# Side-chain replacements in a nanobody against a DUF4242 domain-containing protein

The target is a DUF4242 domain-containing protein from Pseudomonadota.

Target sequence: MAIYRITRFTSSDMDKAMAKAEEAREEVSAVGAELIDLAADADGNGVVVAKYPDAATMEAATATAQKVFGQLVAEGLMDGDSISIWTGEVGVSM

Starting nanobody, numbered sequentially along the chain: EVQLVESGGGLVQAGGSLGLSCSASGLIFSNYGFGWYRQAPGKQREFVARIIPFDITKYADTVKGRFTISRDNAKNTVYLQMNSLKPEDTAVYYCSSSRGREIDYWGQGTLVTVSS

Predicted complex (target, then binder):
């Protein structure tokens, strides 16, 4: 079953956070996700929406996510305490 | 119902080590952050360590280098390894879980006593 992992976060410098995330494009593109988007509003709220073909692919991608999110937090570009994860299997696809 | 149950507390000599465990049930374990807080008699509950999603860790300055937080997703368990213990580490230790900044759940606590 396809599965989403949706990660919410806040950042005090979202432009730099997005630029830093862009530097990881090659590594992130190799994890086997069907889609990975980072979206942000004007108030410093961000969301990463990742869709995987199955839970095993999502689990295998965790190490890459850990590295990328860890760097963003360590550099002060993402507030680690704000990170919130939701996961859900796709039940209906239109 | 979400439950967090701490274990591993006890009496230990200064300079010694002690491992705490927190068993979590009733939640999707990998989606939560977990933390350890402690409260000494007559004092406010204070932050000790936190492990957030993607295993990003944070520590209070007073425990850095001595304490290690970790978790085992397969066992739904969070650990706090406490080394080089000092009498000042004596407290009731509480496990917490959260999604984002807000702490959603607390355990009942486990007493750690460090004798000089």
């Amino acid at each position: 079953m396809a599965i989403y992992r949706i990660t919410r976060f806040t950042s005090s410098d979202m432009d730099k956070a997005m630029a830093k995330a862009e530097e990881a494009r090659e590594e992130v593109s190799a994890v086997g996700a069907e889609l990975i988007d980072l979206a942000a509003d004007a108030d410093g709220n961000g969301v990463v929406v990742a869709k995987y073909p199955d839970a095993a692919t999502m689990e295998a991608a965790t190490a890459t996510a850990q590295k990328v999110f860890g760097q963003l937090v360590a550099e002060g570009l993402m507030d680690g305490d704000s990170i919130s994860i939701w996961t859900g299997e796709v039940g209906v696809s239109m | 119902e979400v439950q967090l149950v701490e274990s591993g507390g006890g009496l230990v000599q200064a300079g010694g080590s002690l491992g705490l465990s927190c068993s979590a049930s009733g939640l999707i374990f990998s989606n939560y952050g977990f933390g350890w807080y402690r409260q000494a008699p007559g004092k406010q509950r204070e932050f000790v360590a936190r492990i957030i999603p993607f295993d990003i860790t944070k520590y209070a300055d007073t425990v850095k280098g001595r304490f290690t937080i970790s978790r085992d997703n397969a066992k739904n368990t969070v650990y706090l390894q406490m080394n080089s213990l000092k009498p000042e580490d004596t407290a009731v230790y509480y496990c917490s879980s959260s999604r984002g900044r807000e702490i959603d759940y607390w355990g009942q606590g486990t007493l750690v006593t460090v004798s000089s």

All structures and binding outcomes here come from prediction rather than measurement.

Trial 1. Introducing proline in place of Asn31, in the binder's CDR1, decreases predicted affinity relative to the starting design. The asparagine rests against target Ile85 and hydrogen-bonds to target Thr87, both on a strand. Proline only grazes target Ser84 and Ile85 and has no polar side chain to supply that bond, which may explain the loss. The starting design remains the current lead.

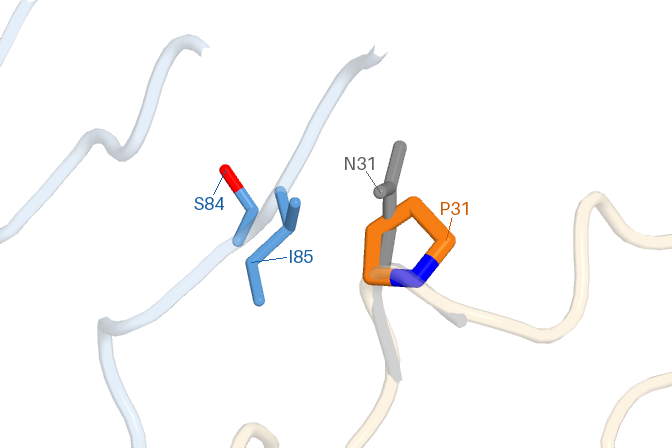
Proline (orange) in place of Asn31 (gray), with target Ser84 and Ile85 (blue) and the old binder laid onto the new pose. These views use one predicted model apiece and draw its polar contacts as dashes; a bond that most other predictions lack is treated as absent in the text.

Trial 2. For tyrosine in place of Ile103 in CDR3, the predicted outcome is essentially no change in affinity. Neither residue makes steady contact with the target. Binder Arg101 stops packing against target Asp81, apparently at little cost, and the replacement is not kept.

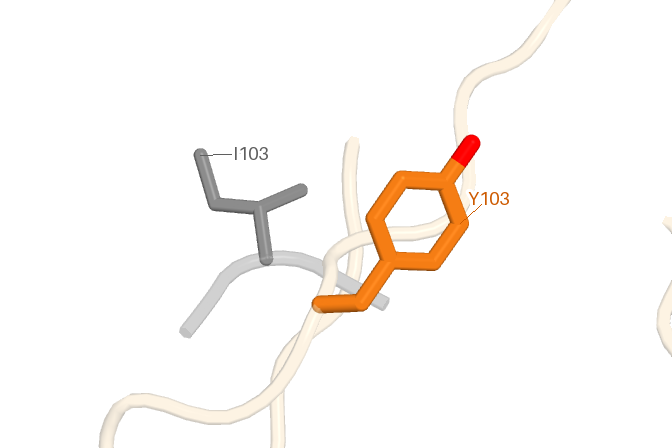
Tyrosine in place of Ile103, with no target residue close enough to be drawn.

Trial 3. Bearing leucine in place of Asn31, the binder is predicted to bind far less strongly. Leucine is close to asparagine in size but lacks the amide for hydrogen bonding to target Thr87. The variant cannot be placed reliably on the target, so this explanation rests on the earlier contacts alone. Asn31 stays.

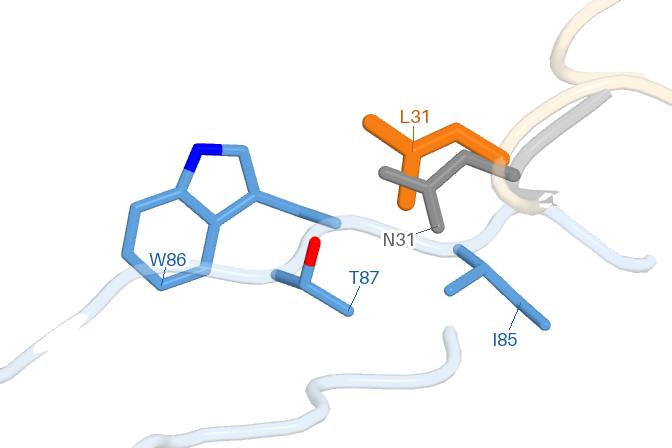
Leucine in place of Asn31, laid onto the earlier design's pose, with target Ile85, Trp86 and Thr87.

Trial 4. Our model estimates that glycine in place of Asp55, in CDR2, leaves binding about the same. Both residues merely brush Gln66 on a target helix, suggesting that the carboxylate contributes little. Binder Phe54 gains contact with target Ile83 without evident benefit, and the current lead stands.

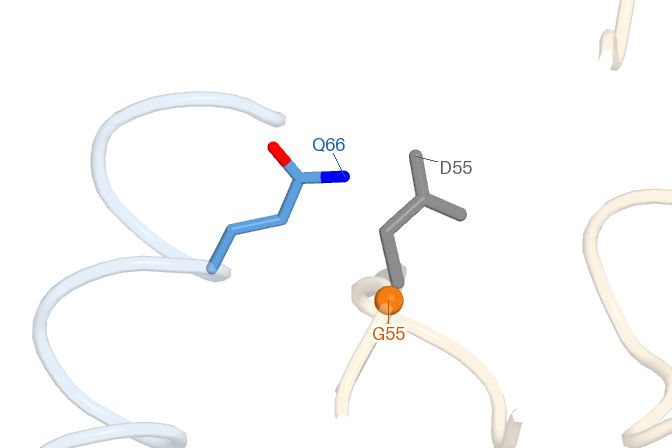
Glycine in place of Asp55, with target Gln66.

Trial 5. Introducing phenylalanine in place of Ile28 in CDR1 and tyrosine in place of Arg50 in CDR2 greatly decreases predicted affinity. In the current lead, Ile28 lies at the fringe of target Thr87, while Arg50 forms a salt bridge with target Asp81. Losing that charge pair is a plausible cause, but the variant has no dependable modelled pose, and this trial cannot separate the replacements. Neither is kept.

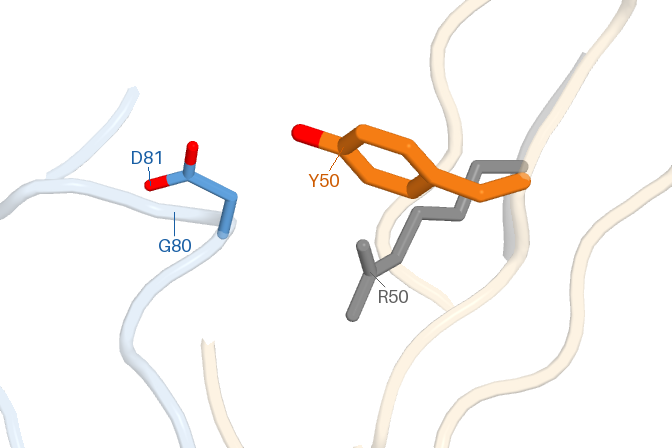
Tyrosine in place of Arg50, with target Gly80 and Asp81.

Trial 6. For tyrosine in place of Arg50 alone, the predicted outcome is a loss of affinity. The neutral ring lies against target Asp81 but cannot replace the salt bridge. Although binder Ile52 gains contact with target Ile83, binder Pro53 loses it. The binder also loses the salt bridge from its Lys58 to target Asp81 and the hydrogen bond from its Asn31 to target Thr87. Arg50 thus appears to steady the wider interface, and it is retained.

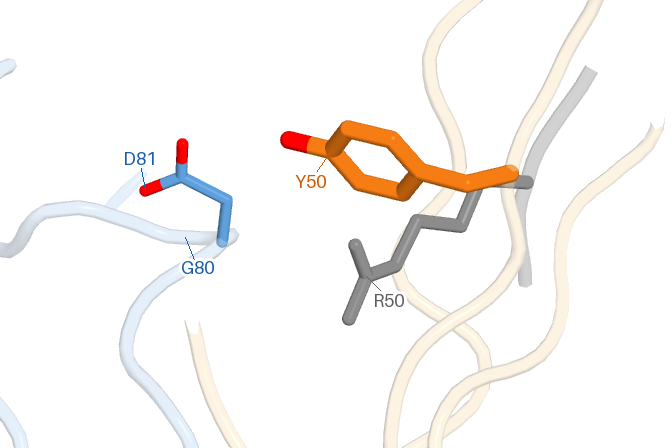
Tyrosine in place of Arg50 as a single replacement, with target Gly80 and Asp81.

Trial 7. Bearing tyrosine in place of Gly100 in CDR3, the binder is predicted to bind less strongly. Glycine forms a backbone-to-backbone hydrogen bond with target Ile83, which tyrosine trades for packing against target Ser82 and Ser84. Neighbouring binder Arg101 also loses its backbone bond and packing with target Asp81. A bulky side chain probably hinders the close approach of the two backbones, and Gly100 stays.

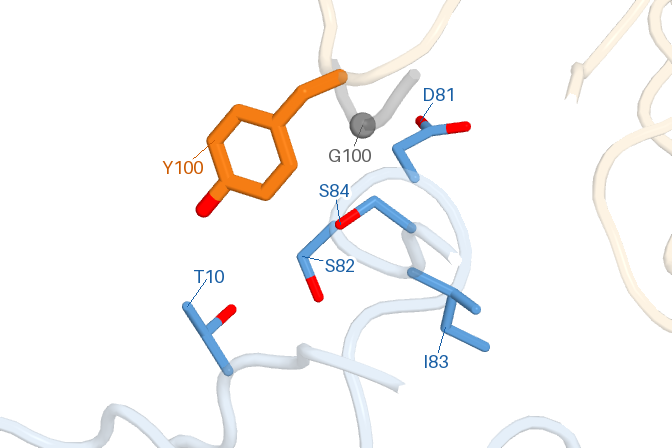
Tyrosine in place of Gly100, with target Thr10, Asp81, Ser82, Ile83 and Ser84.

Trial 8. Our model estimates that tyrosine in place of Arg101 together with valine in place of Asp104, both in CDR3, boosts binding. Tyrosine gives up arginine's salt bridge with target Asp79, but packs against that residue and hydrogen-bonds to both it and target Thr10. The backbone bond to target Asp81 and the packing against target Asp81 and Ser82 persist. Binder position 104 has no steady target contact before or after. The contacts point to the tyrosine, although neither replacement is tested alone. Both enter the current lead.

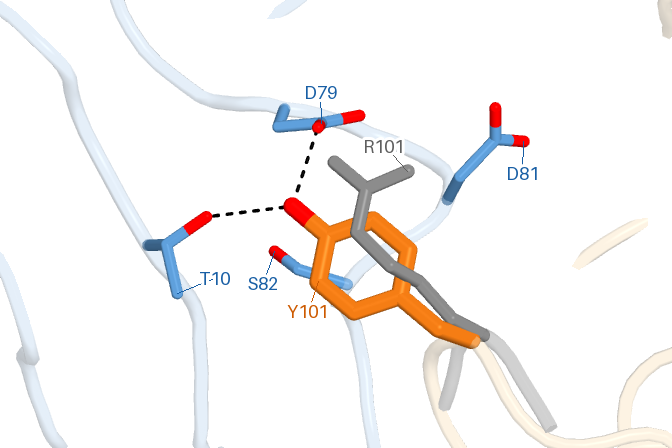
Tyrosine in place of Arg101, with target Thr10, Asp79, Asp81 and Ser82.

Trial 9. Introducing alanine in place of Ile52 in CDR2 increases predicted affinity. Isoleucine presses against target Gly80, whereas alanine hardly reaches it. Packing is gained elsewhere, with binder Arg50, Phe54 and Ile56 against target Asp81, Arg5 and Phe69, respectively, the last a contact also seen in the starting design. The smaller side chain may let the surrounding loop settle more closely. Ala52 is carried forward.

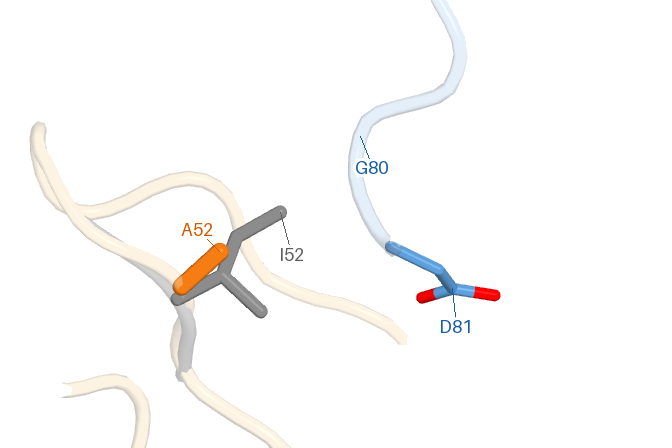
Alanine in place of Ile52, with target Gly80 and Asp81.

Trial 10. For phenylalanine in place of Asn31 and tryptophan in place of Phe54, the predicted outcome is a large loss of affinity. Binder Phe31 lies against target Trp86 and Thr87 but lacks asparagine's hydrogen bond and its contact with target Ile85. In CDR2, tryptophan keeps phenylalanine's contacts with target Arg5, Ala65, Gln66, Phe69 and Ile85, while exchanging Thr62 for Ile83. Binder Ile56 loses its packing with target Phe69. Either the missing bond or the added bulk could be responsible, and both replacements are dropped.

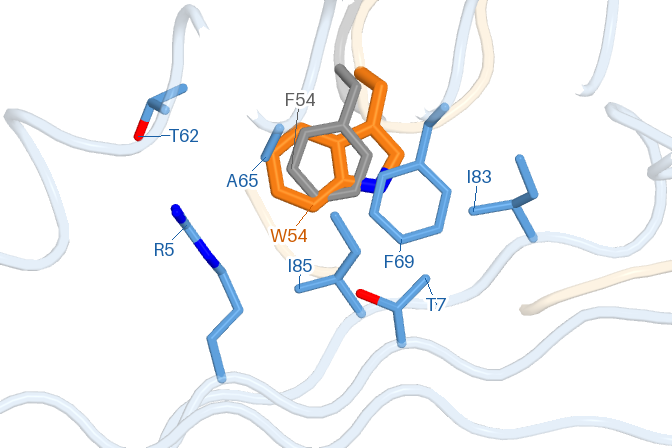
Tryptophan in place of Phe54, with target Arg5, Thr7, Thr62, Ala65, Phe69, Ile83 and Ile85.

Trial 11. Bearing threonine in place of Ile28, the binder is predicted to bind with about the same strength. Both side chains only skim target Thr87, so the new hydroxyl seems to find no useful partner on the target. The current lead is unchanged.

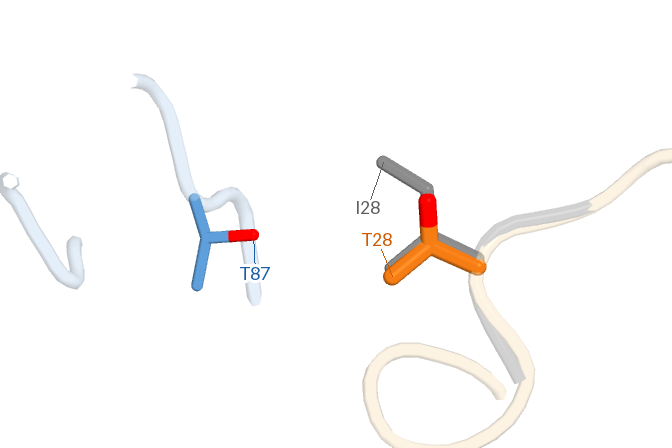
Threonine in place of Ile28, with target Thr87.

Trial 12. Our model estimates that valine in place of Ile28 does not appreciably change binding. The shorter side chain gives up the faint contact with target Thr87, again suggesting that this contact matters little. Ile28 stays.

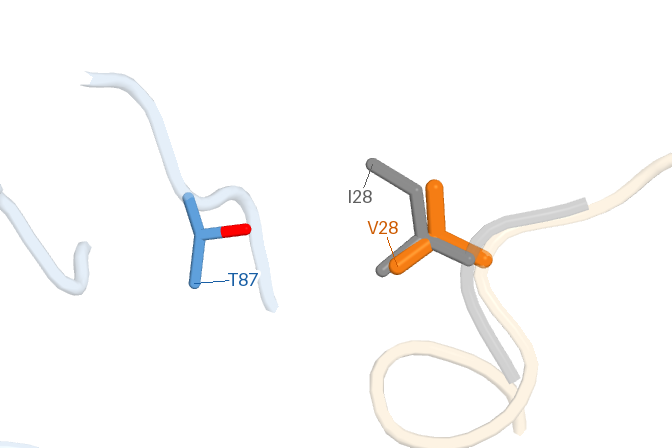
Valine in place of Ile28, with target Thr87.

Trial 13. Introducing aspartate in place of Gly100 and phenylalanine in place of Tyr101 sharply decreases predicted affinity. Aspartate gains a salt bridge with target Arg8 and a hydrogen bond to target Ser84, but loses the backbone bond to target Ile83. Phenylalanine still packs against target Asp81 and Ser82, without tyrosine's hydrogen bonds to target Thr10, Asp79 and the Asp81 backbone. The new charge pair apparently cannot offset these losses, though each replacement's share is unknown. Neither is kept.

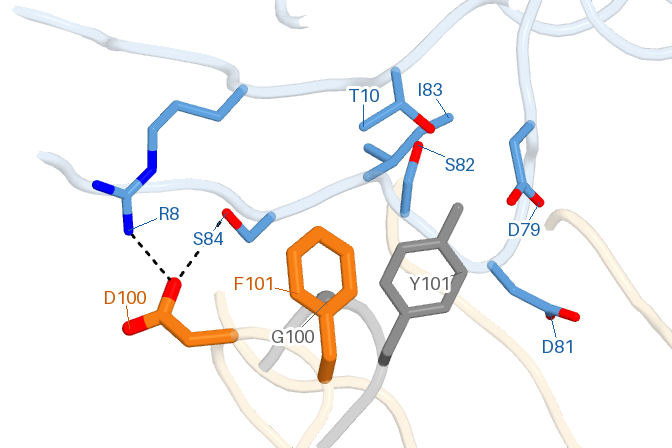
Phenylalanine in place of Tyr101 and aspartate in place of Gly100, with target Arg8, Thr10, Asp79 and Asp81 through Ser84.

Trial 14. For leucine in place of Pro53 and aspartate in place of Phe54, both in CDR2, the predicted outcome is a large loss of affinity. In the current lead, proline sits against target Ile83 and Ile85, and phenylalanine spans helix and strand residues, including target Phe69 and Ile85. No reliable pose emerges for the variant. A carboxylate probably suits this largely nonpolar patch poorly, and removing proline may also loosen the loop. Both replacements are discarded.

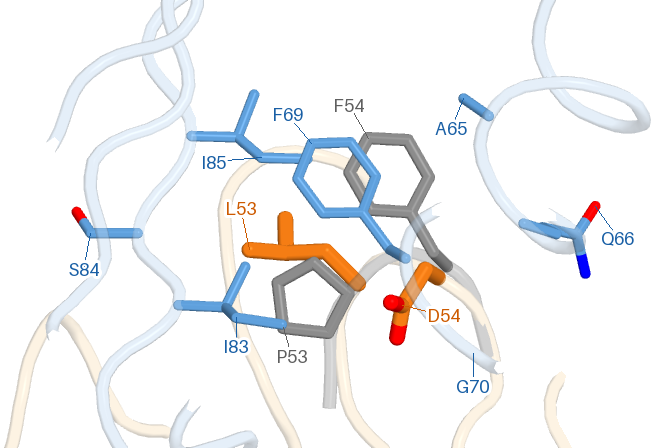
Aspartate in place of Phe54 and leucine in place of Pro53, laid onto the earlier design's pose, with target Ala65, Gln66, Phe69, Gly70 and Ile83 through Ile85.

Trial 15. Bearing tyrosine in place of Arg99 in CDR3, the binder is predicted to bind more strongly. Arginine hydrogen-bonds to the backbone of target Ile85. Tyrosine does the same and also lies against target Ser84 and Ile85, so the gain probably comes from covering more of the strand without sacrificing the polar contact. Tyr99 joins the current lead.

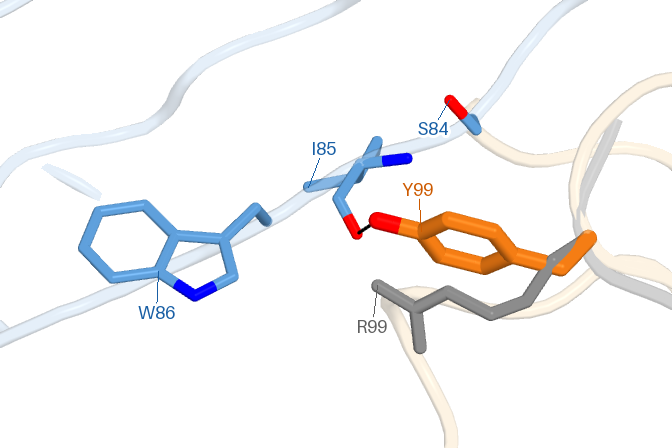
Tyrosine in place of Arg99, with target Ser84, Ile85 and Trp86.

Trial 16. Our model estimates that alanine in place of Asn31 greatly diminishes binding. Alanine preserves the packing against target Ile85 but not the hydrogen bond to target Thr87, and binder Gly100 loses its backbone bond to target Ile83. Since small, cyclic and larger nonpolar residues all fare worse here, the polar amide seems to matter more than size. Asn31 is retained.

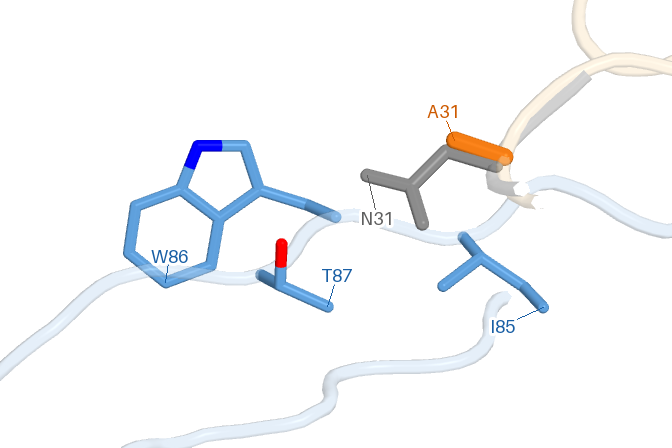
Alanine in place of Asn31, with target Ile85, Trp86 and Thr87.

Trial 17. Introducing glycine in place of Asp55 and asparagine in place of Tyr101 greatly decreases predicted affinity. Glycine loses a marginal contact with target Gln66. Asparagine only grazes target Asp81, forfeiting tyrosine's packing and hydrogen bonds, and the backbone bond between binder Gly100 and target Ile83 also disappears. The glycine was neutral in trial 4, albeit in an earlier design, so the asparagine is the likelier cause. Neither is kept.

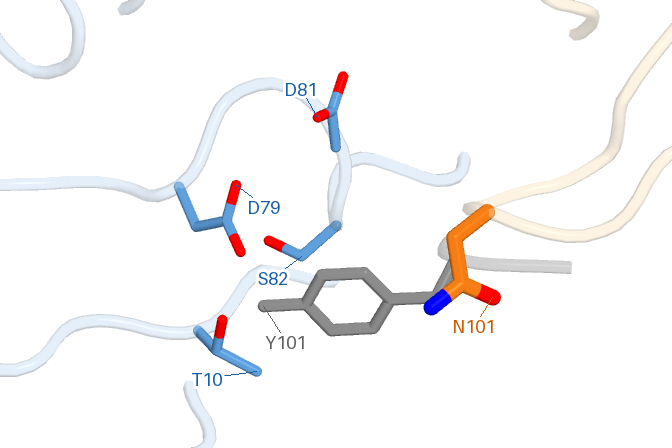
Asparagine in place of Tyr101, with target Thr10, Asp79, Asp81 and Ser82.

The best design overall is the lead from trial 15, carrying Ala52, Tyr99, Tyr101 and Val104. It is predicted to bind far more strongly than the starting design, and its interface is modelled with confidence.

Final sequence: EVQLVESGGGLVQAGGSLGLSCSASGLIFSNYGFGWYRQAPGKQREFVARIAPFDITKYADTVKGRFTISRDNAKNTVYLQMNSLKPEDTAVYYCSSSYGYEIVYWGQGTLVTVSS

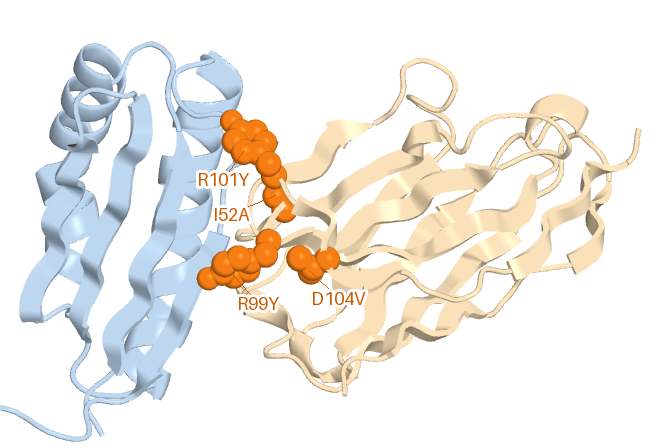
The whole final complex, with the target in pale blue, the binder in pale orange and the side chains that differ from the start as orange spheres.

The predictions favor a binder whose CDR3 follows the target from Asp79 to Ile85. Glycine at binder position 100 bonds to the target backbone, flanked by tyrosines at 99 and 101 that combine packing with hydrogen bonds. In CDR1, they favor asparagine at 31, bonded to target Thr87. In CDR2, the positive Arg50 and Lys58 pair with target Asp81, while the nonpolar Pro53, Phe54 and Ile56 cover the patch around target Phe69, Ile83 and Ile85, with a small residue preferred at binder position 52. Support for binder Ile56 and Lys58 comes from contacts alone.

The predictions disfavor nonpolar residues at binder position 31, an uncharged ring at 50 and bulk at 100. Paired replacements also caution, less directly, against aspartate at 100, phenylalanine or asparagine at 101, and disturbing Pro53 and Phe54. The single replacements tried at the peripheral positions 28, 55 and 103 offer no predicted gain.